Biochemist: Which surface of the target does this binder cover?

Structural biologist: The target is a YugN-like family protein from Paenibacillus. The binder, a 65-residue minibinder with two helices, lies across several strands and their neighboring loops, where aromatic side chains sit among charged ones. All structures and binding effects we discuss are computed, and none has been measured.

Biochemist: The target sequence is: MIFENTGLDGIKSDLAYLDESAEKVGFVRWQWEYYRATYDYKIEDNNSEYFLRINTRALEGKLERPDTVLAIEAVYMGRATFPHGLEYESPIPSQVLSQANQKLNELKKLLEA

The starting binder is: QSLKEKLKKIPFIIYEEEALKILDKEDIVLSKISSKHEKKKMIMYFSNLLDEAYYYYMYILKLIQ

Co-folded model of the target and the binder:
């Protein structure tokens, strides 16, 4: 499920502030290389796990410095599959979606402050 | 370097090469897409491929342990 109207798309933050804000809300950062990172939030429901994922990209330079500026590119959610990965075919339960929207609003408030 | 350290380097090199190939493909695909929605769909797809590459790296590290 893609979140289209969160108000997060294109928000910019330096790495240090984004990490701090995301951690306060409960997100965990992952990265595969120096120019892109994801922020993941796990939500459990009826023996299923869902991940709310925020993809970011460095506007300039590498994700090595606390002052590196990141932009949010996409916000989406999928159901965790065994042994790894997300699938996007399952409908998101309403309680999971409600929690996801709450966390996105919490993060947005921190990033707009 | 110990033999154990040398053995750990090989899985990381393989993982890094695979991740770089995935990221190069993503850059090419995204450069051809004008729709914001379609770009986000491809970002989701490539993020899963990167997660898969990382999973196999971690799995290999456990086998060497």
């Amino acid at each position: 499920m893609i979140f289209e109207n969160t108000g997060l798309d294109g928000i910019k933050s330096d790495l240090a502030y984004l990490d701090e804000s995301a951690e306060k809300v409960g997100f965990v950062r992952w990265q595969w290389e120096y120019y892109r990172a994801t922020y993941d939030y796990k939500i459990e429901d009826n023996n299923s796990e869902y991940f709310l994922r925020i993809n970011t990209r460095a506007l300039e330079g590498k994700l090595e410095r606390p002052d590196t500026v990141l932009a949010i590119e996409a916000v989406y959610m999928g159901r965790a599959t065994f042994p790894h990965g997300l699938e996007y075919e399952s409908p998101i339960p309403s309680q999971v979606l409600s929690q996801a929207n709450q966390k996105l609003n919490e993060l947005k408030k921190l990033l707009e402050a | 370097q110990s033999l154990k350290e040398k053995l750990k380097k090989i899985p990381f090199i393989i993982y890094e090469e695979e991740a770089l190939k995935i990221l190069d493909k993503e850059d090419i695909v995204l450069s051809k897409i004008s729709s914001k929605h379609e770009k986000k769909k491809m970002i989701m797809y490539f993020s899963n491929l990167l997660d898969e590459a990382y999973y196999y790296y971690m799995y290999i590290l456990k086998l060497i342990q």

Each round makes substitutions in the baseline, the best binder so far. What happens with D51S+Y54R?

Structural biologist: Predicted affinity decreases. On binder helix 2, D51 forms a salt bridge with target R53, and Y54 rests against target W30. The variant cannot be placed reliably, so its contacts are unknown. Removing an acid and adding a base near a target arginine plausibly spoils the charge match. The starting design stays.

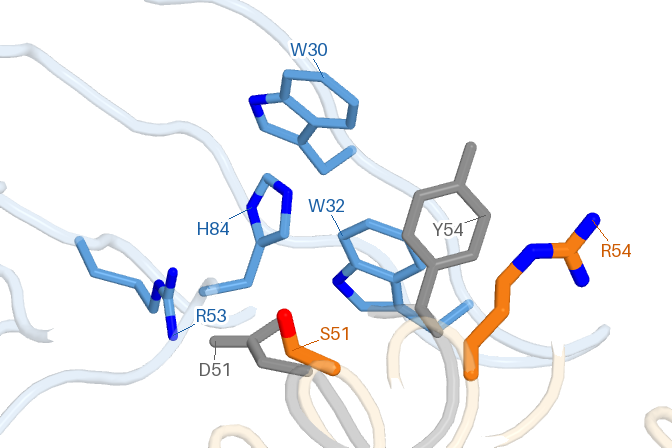
D51S+Y54R is shown near target W30, W32, R53 and H84, with old side chains gray, new ones orange and target residues blue. In every panel, a dashed line is a polar contact in that particular model; the text goes by what most predictions agree on, which may be fewer bonds.

Biochemist: What about I13T+E26R?

Structural biologist: That is a better predicted binder, and it becomes the baseline. Both positions are on helix 1, where 13 has no stable target contact before or after. Binder E26 pairs with target R36, whereas R26 pairs with target E73, despite lying near the target's positive R57. The binder shifts, giving up the bridge from its D27 to target R36, while its F12, Y15 and E16 meet target Y34, E33 and Y35, respectively. The new charge pairing may drive this, but neither substitution is tested alone.

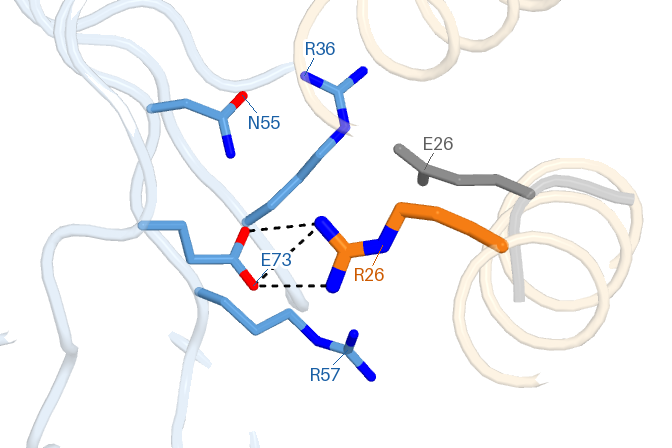
E26R is shown with target R36, N55, R57 and E73.

Biochemist: From there, how does L23I+Y54N fare?

Structural biologist: The calculation disfavors it. Binder L23 lies against target Y35, while I23 meets target E33 in a shifted pose that loses the contacts just gained by binder F12, Y15 and E16. Position 54 still touches target W32, but asparagine offers less surface than tyrosine. Either change could be responsible, and neither is kept.

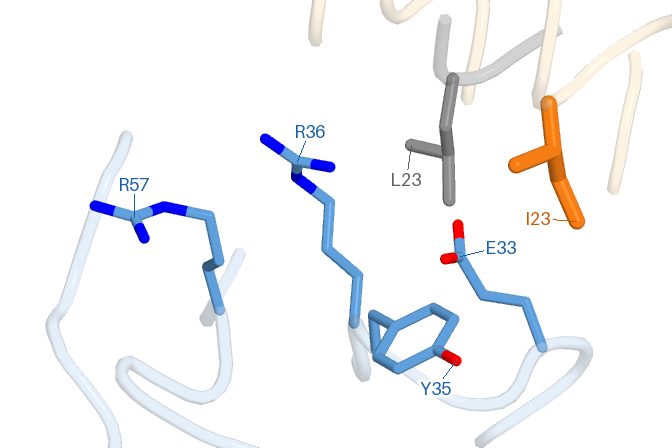
L23I is shown with target E33, Y35, R36 and R57.

Biochemist: And K40E+K41I, on helix 2?

Structural biologist: Predicted affinity decreases sharply. Binder K40 forms salt bridges with target E4 and D9, hydrogen-bonds to the E4 backbone, and touches target I2 and A74. Binder K41 also leans on that isoleucine. No dependable pose emerges for the variant, but a glutamate facing two acids would probably be repelled. Both lysines stay.

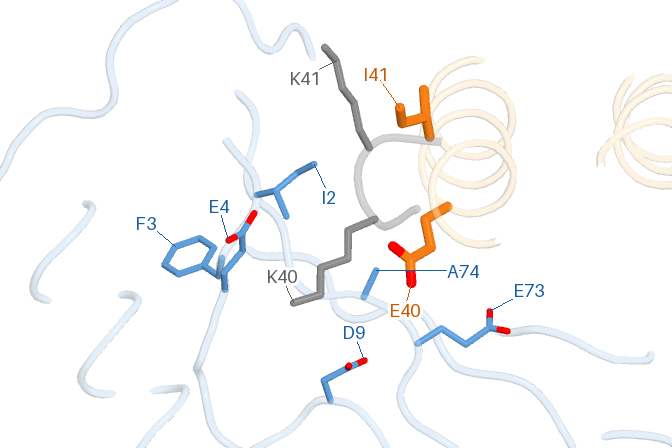
K40E+K41I is shown with target I2, F3, E4, D9, E73 and A74.

Biochemist: What does L23K+I43E do?

Structural biologist: It makes binding much less likely, by the model, and is dropped. In the baseline, L23 contacts target Y35, and I43 sits against target N55, E73 and A74. The variant's placement is uncertain. My inference is that charges suit these packing positions poorly, particularly an acid beside target E73.

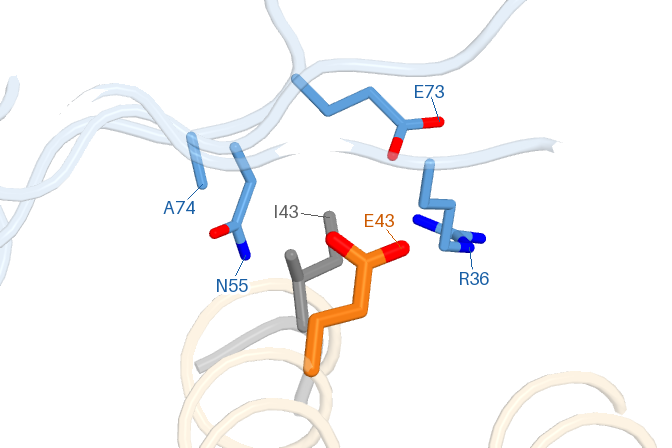
I43E is shown with target R36, N55, E73 and A74.

Biochemist: How does the round with R26E+H37E go?

Structural biologist: It gives a poorer predicted binder, so the baseline holds. Position 26 swaps its salt bridge from target E73 to R57, the pose moves, and binder F12, Y15 and E16 lose their contacts. On helix 2, H37 touches target I2 and hydrogen-bonds to target E4, whereas E37 only grazes I2. Forming a different salt bridge evidently does not guarantee an equally good interface.

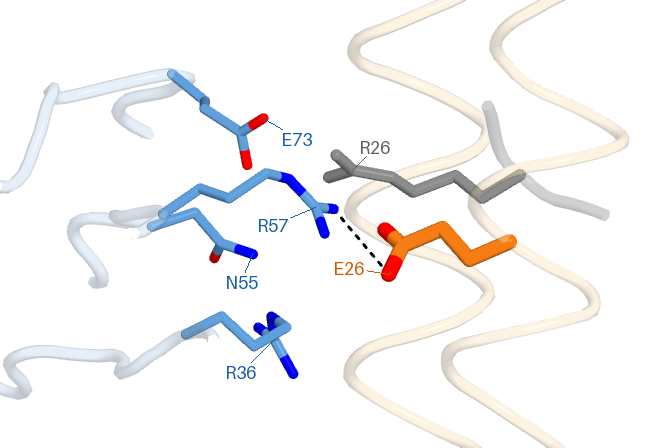
R26E is shown with target R36, N55, R57 and E73.

Biochemist: What about L20M+R26K?

Structural biologist: The pair is strongly disfavored by the calculation and is set aside. Binder L20 rests on target Y35 and R26 pairs with target E73, but the variant has no trustworthy pose for comparison. Lysine keeps the charge while losing arginine's reach and broad hydrogen-bonding group, and methionine is more flexible than leucine. Either difference might matter.

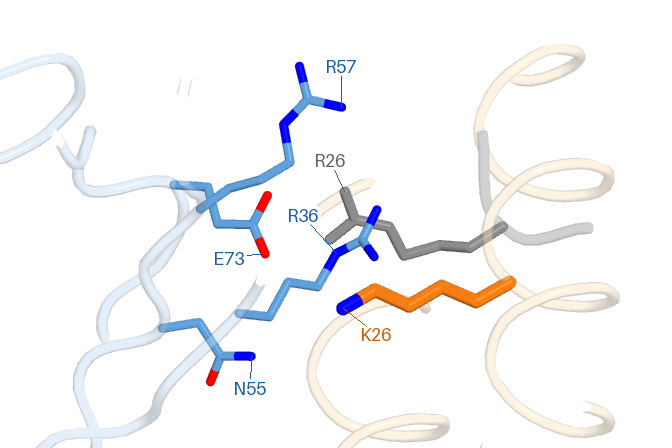
R26K is shown with target R36, N55, R57 and E73.

Biochemist: And I43N+M44I?

Structural biologist: That is expected to reduce affinity greatly, so neither is carried forward. Binder I43 covers target N55, E73 and A74, while M44 nestles among target I2, Y76 and Y88. The model cannot settle on a placement for the variant. Asparagine sacrifices nonpolar surface, and branched isoleucine may not fit where methionine does.

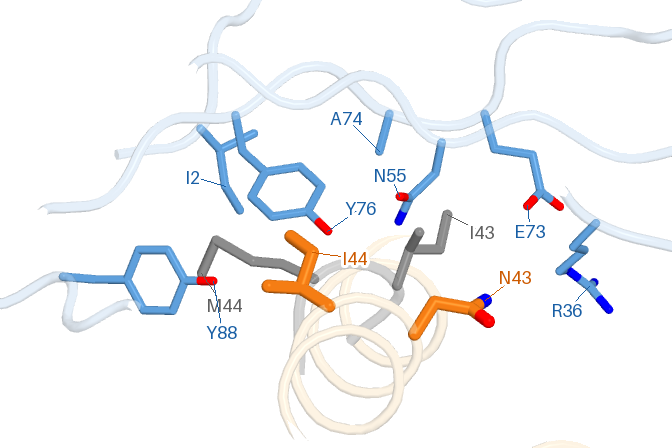
I43N+M44I is shown with target I2, N55, E73, A74, Y76 and Y88.

Biochemist: What comes of S31E+S47Q?

Structural biologist: Predicted affinity increases, and both substitutions join the baseline. Position 31, on helix 1, makes no lasting target contact either way. On helix 2, S47 hydrogen-bonds to target Y76, while the longer Q47 lies against target R53 and hydrogen-bonds to target N55. The pose adjusts, replacing earlier helix 1 contacts: binder Y15 now bonds to the backbone of target W32, and binder E16 and L20 meet target Y34. Glutamine's reach is a plausible cause, though E31 may contribute.

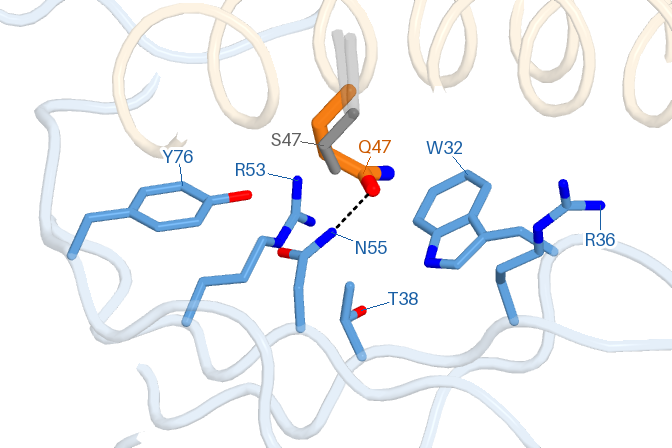
S47Q is shown with target W32, R36, T38, R53, N55 and Y76.

Biochemist: How does Y54N+M58Q compare with that baseline?

Structural biologist: It is less likely to bind, by the model, and is not kept. Binder Y54 now contacts both W30 and W32 of the target, while N54 reaches only W32. Position 58 has no steady partner in either form. Lost aromatic packing may outweigh the contacts gained elsewhere, such as binder Y45 against target Y88.

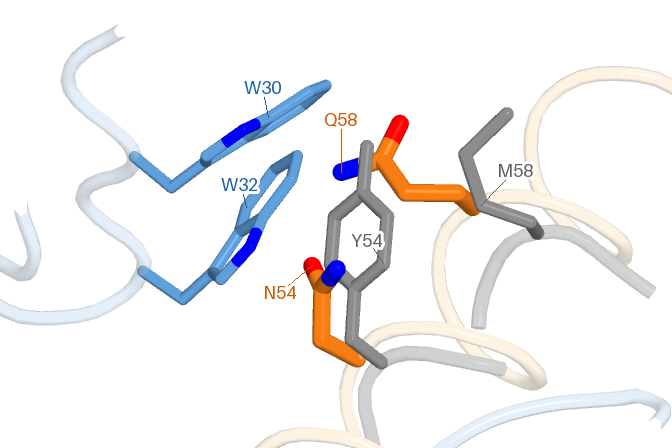
Y54N+M58Q is shown with target W30 and W32.

Biochemist: And K39R+Y54N?

Structural biologist: This too is a poorer predicted binder, leaving the baseline unchanged. Neither residue at binder position 39 engages the target consistently. Here N54 touches both target tryptophans, so a missing contact at that position cannot explain the result. A small amide may simply pack against them less effectively than a ring.

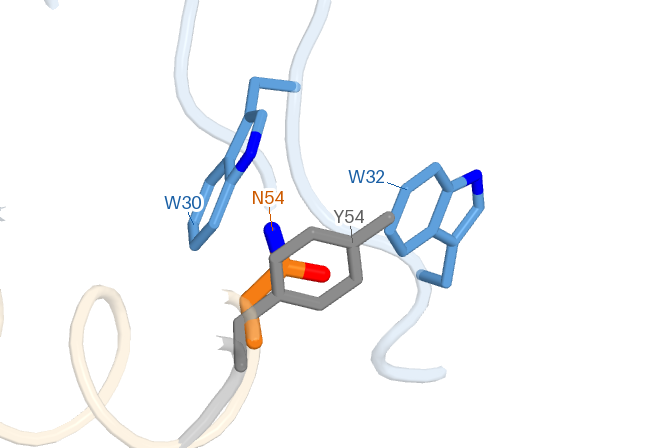
Y54N is shown beside target W30 and W32.

Biochemist: What happens with P11T+H37N?

Structural biologist: Predicted affinity falls steeply, and the pair is discarded. Position 11, on helix 1, has no persistent target contact before or after. N37 merely brushes target I2 and E4, losing histidine's hydrogen bond to E4, and binder L20, K40 and I43 each lose some packing. Asparagine may be too short, although replacing a proline could also alter the binder's backbone.

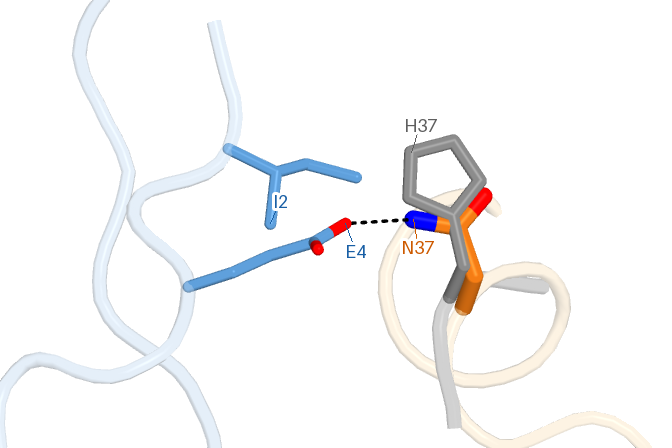
H37N is shown with target I2 and E4.

Biochemist: What about Y15W+D24Q, on helix 1?

Structural biologist: The calculation disfavors it heavily. Binder W15 lies against target W32 but lacks tyrosine's hydrogen bond to that residue's backbone. Binder D24 has a salt bridge with target R36, whereas neutral Q24 finds no regular partner. Packing on target Y34 by binder E16 and L20 also disappears. Both lost polar links could matter, and Y15 and D24 stay.

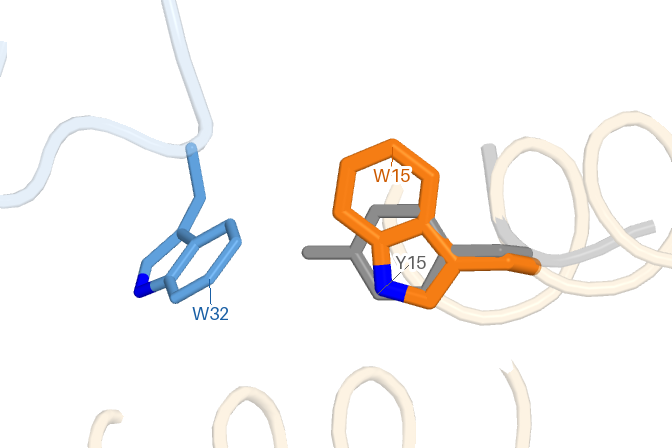
Y15W is shown with target W32, with the old binder overlaid on the new pose.

Biochemist: How does H37Y+L61I turn out?

Structural biologist: It is expected to reduce affinity, so the baseline stands. Binder Y37 keeps the contact with target I2 but not the hydrogen bond to target E4. Position 61 has no stable contact with either side chain. Target H84 gains a hydrogen bond from binder E52 and loses packing from binder Y55. The missing bond to E4 seems the simplest explanation.

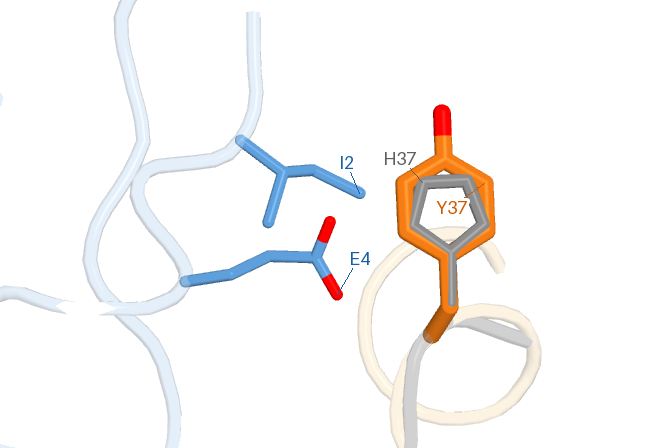
H37Y is shown with target I2 and E4.

Biochemist: And H37Y+Y54N?

Structural biologist: That is a far poorer predicted binder and is also dropped. Y37 touches target I2 and E4 without a hydrogen bond, and binder K40 loses its salt bridge to E4. N54 retains target W30 but not W32. Weakening both ends of the helix 2 interface may account for the large decline.

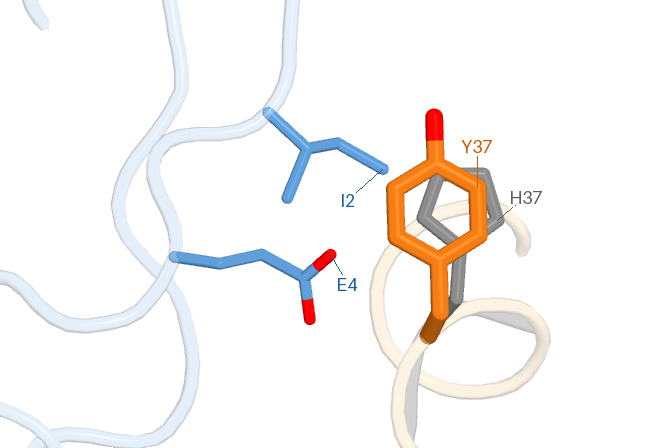
H37Y is shown beside target I2 and E4.

Biochemist: What does K25L+H37Y give?

Structural biologist: A design much less likely to bind, by the model, so the baseline remains. Position 25, on helix 1, holds no steady target contact in either form. Y37 again touches target I2 and E4 without the hydrogen bond, and binder K40 again loses its bridge to E4. The bulkier ring may disturb that polar cluster, though H37Y is never tested alone.

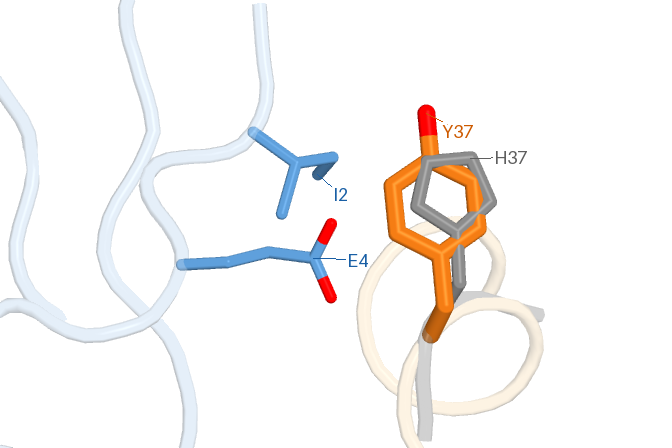
H37Y is shown near target I2 and E4.

Biochemist: What about I43T+L50V?

Structural biologist: Predicted affinity decreases greatly, and neither is kept. Binder T43 keeps target N55 but loses the E73 and A74 contacts that isoleucine makes. V50, like L50, touches target W32. The binder shifts, and its Y15, E16 and L20 lose their hold on target W32 and Y34. Smaller side chains on helix 2 may change how helix 1 is seated.

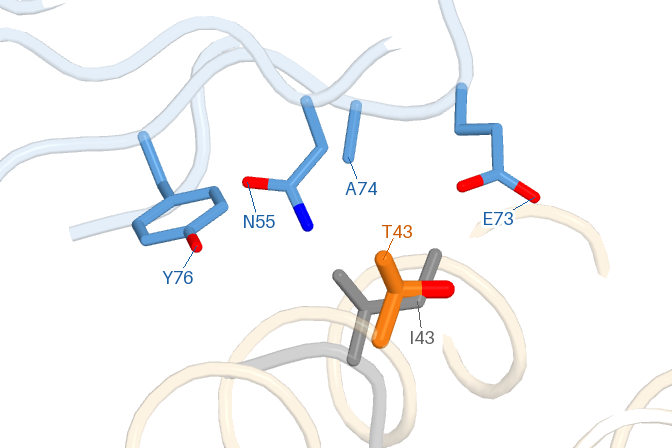
I43T is shown with target N55, E73, A74 and Y76.

Biochemist: Which design is best overall?

Structural biologist: The one carrying I13T+E26R+S31E+S47Q. It is a far better predicted binder than the start, with moderate confidence in its modelled interface. Its sequence is: QSLKEKLKKIPFTIYEEEALKILDKRDIVLEKISSKHEKKKMIMYFQNLLDEAYYYYMYILKLIQ

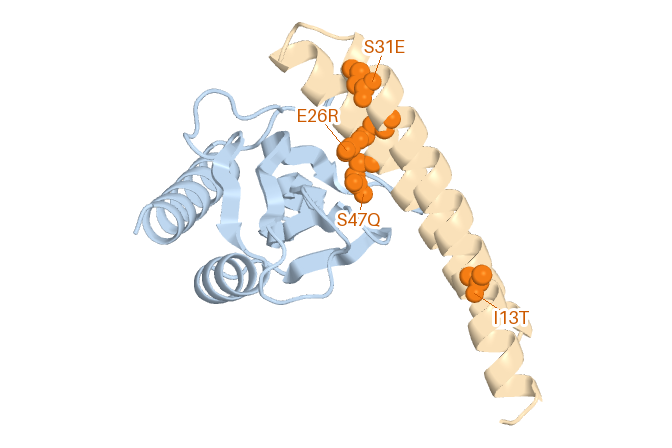
The final complex is shown with the target pale blue, the binder pale orange and the side chains that differ from the start as orange spheres.

Biochemist: So what does this target want from a binder?

Structural biologist: The predictions favor a helix 2 that combines nonpolar packing with matched polar groups, although paired substitutions leave individual contributions uncertain. For packing, that means binder I43 against target A74, M44 among target I2, Y76 and Y88, L50 on target W32, and an aromatic Y54 across target W30 and W32. For polar links, it means binder H37 bonding to target E4, a positive K40 by target E4 and D9, Q47 reaching target N55, and an acidic D51 by target R53.

On helix 1, they favor arginine at 26 for target E73, acids at 24 and 27 for target R36, tyrosine at 15 for the backbone of target W32, and leucines at 20 and 23 for packing. They disfavor designs that put an acid at 40, make 43 polar, remove the ring at 54, or give up the histidine hydrogen bond at 37.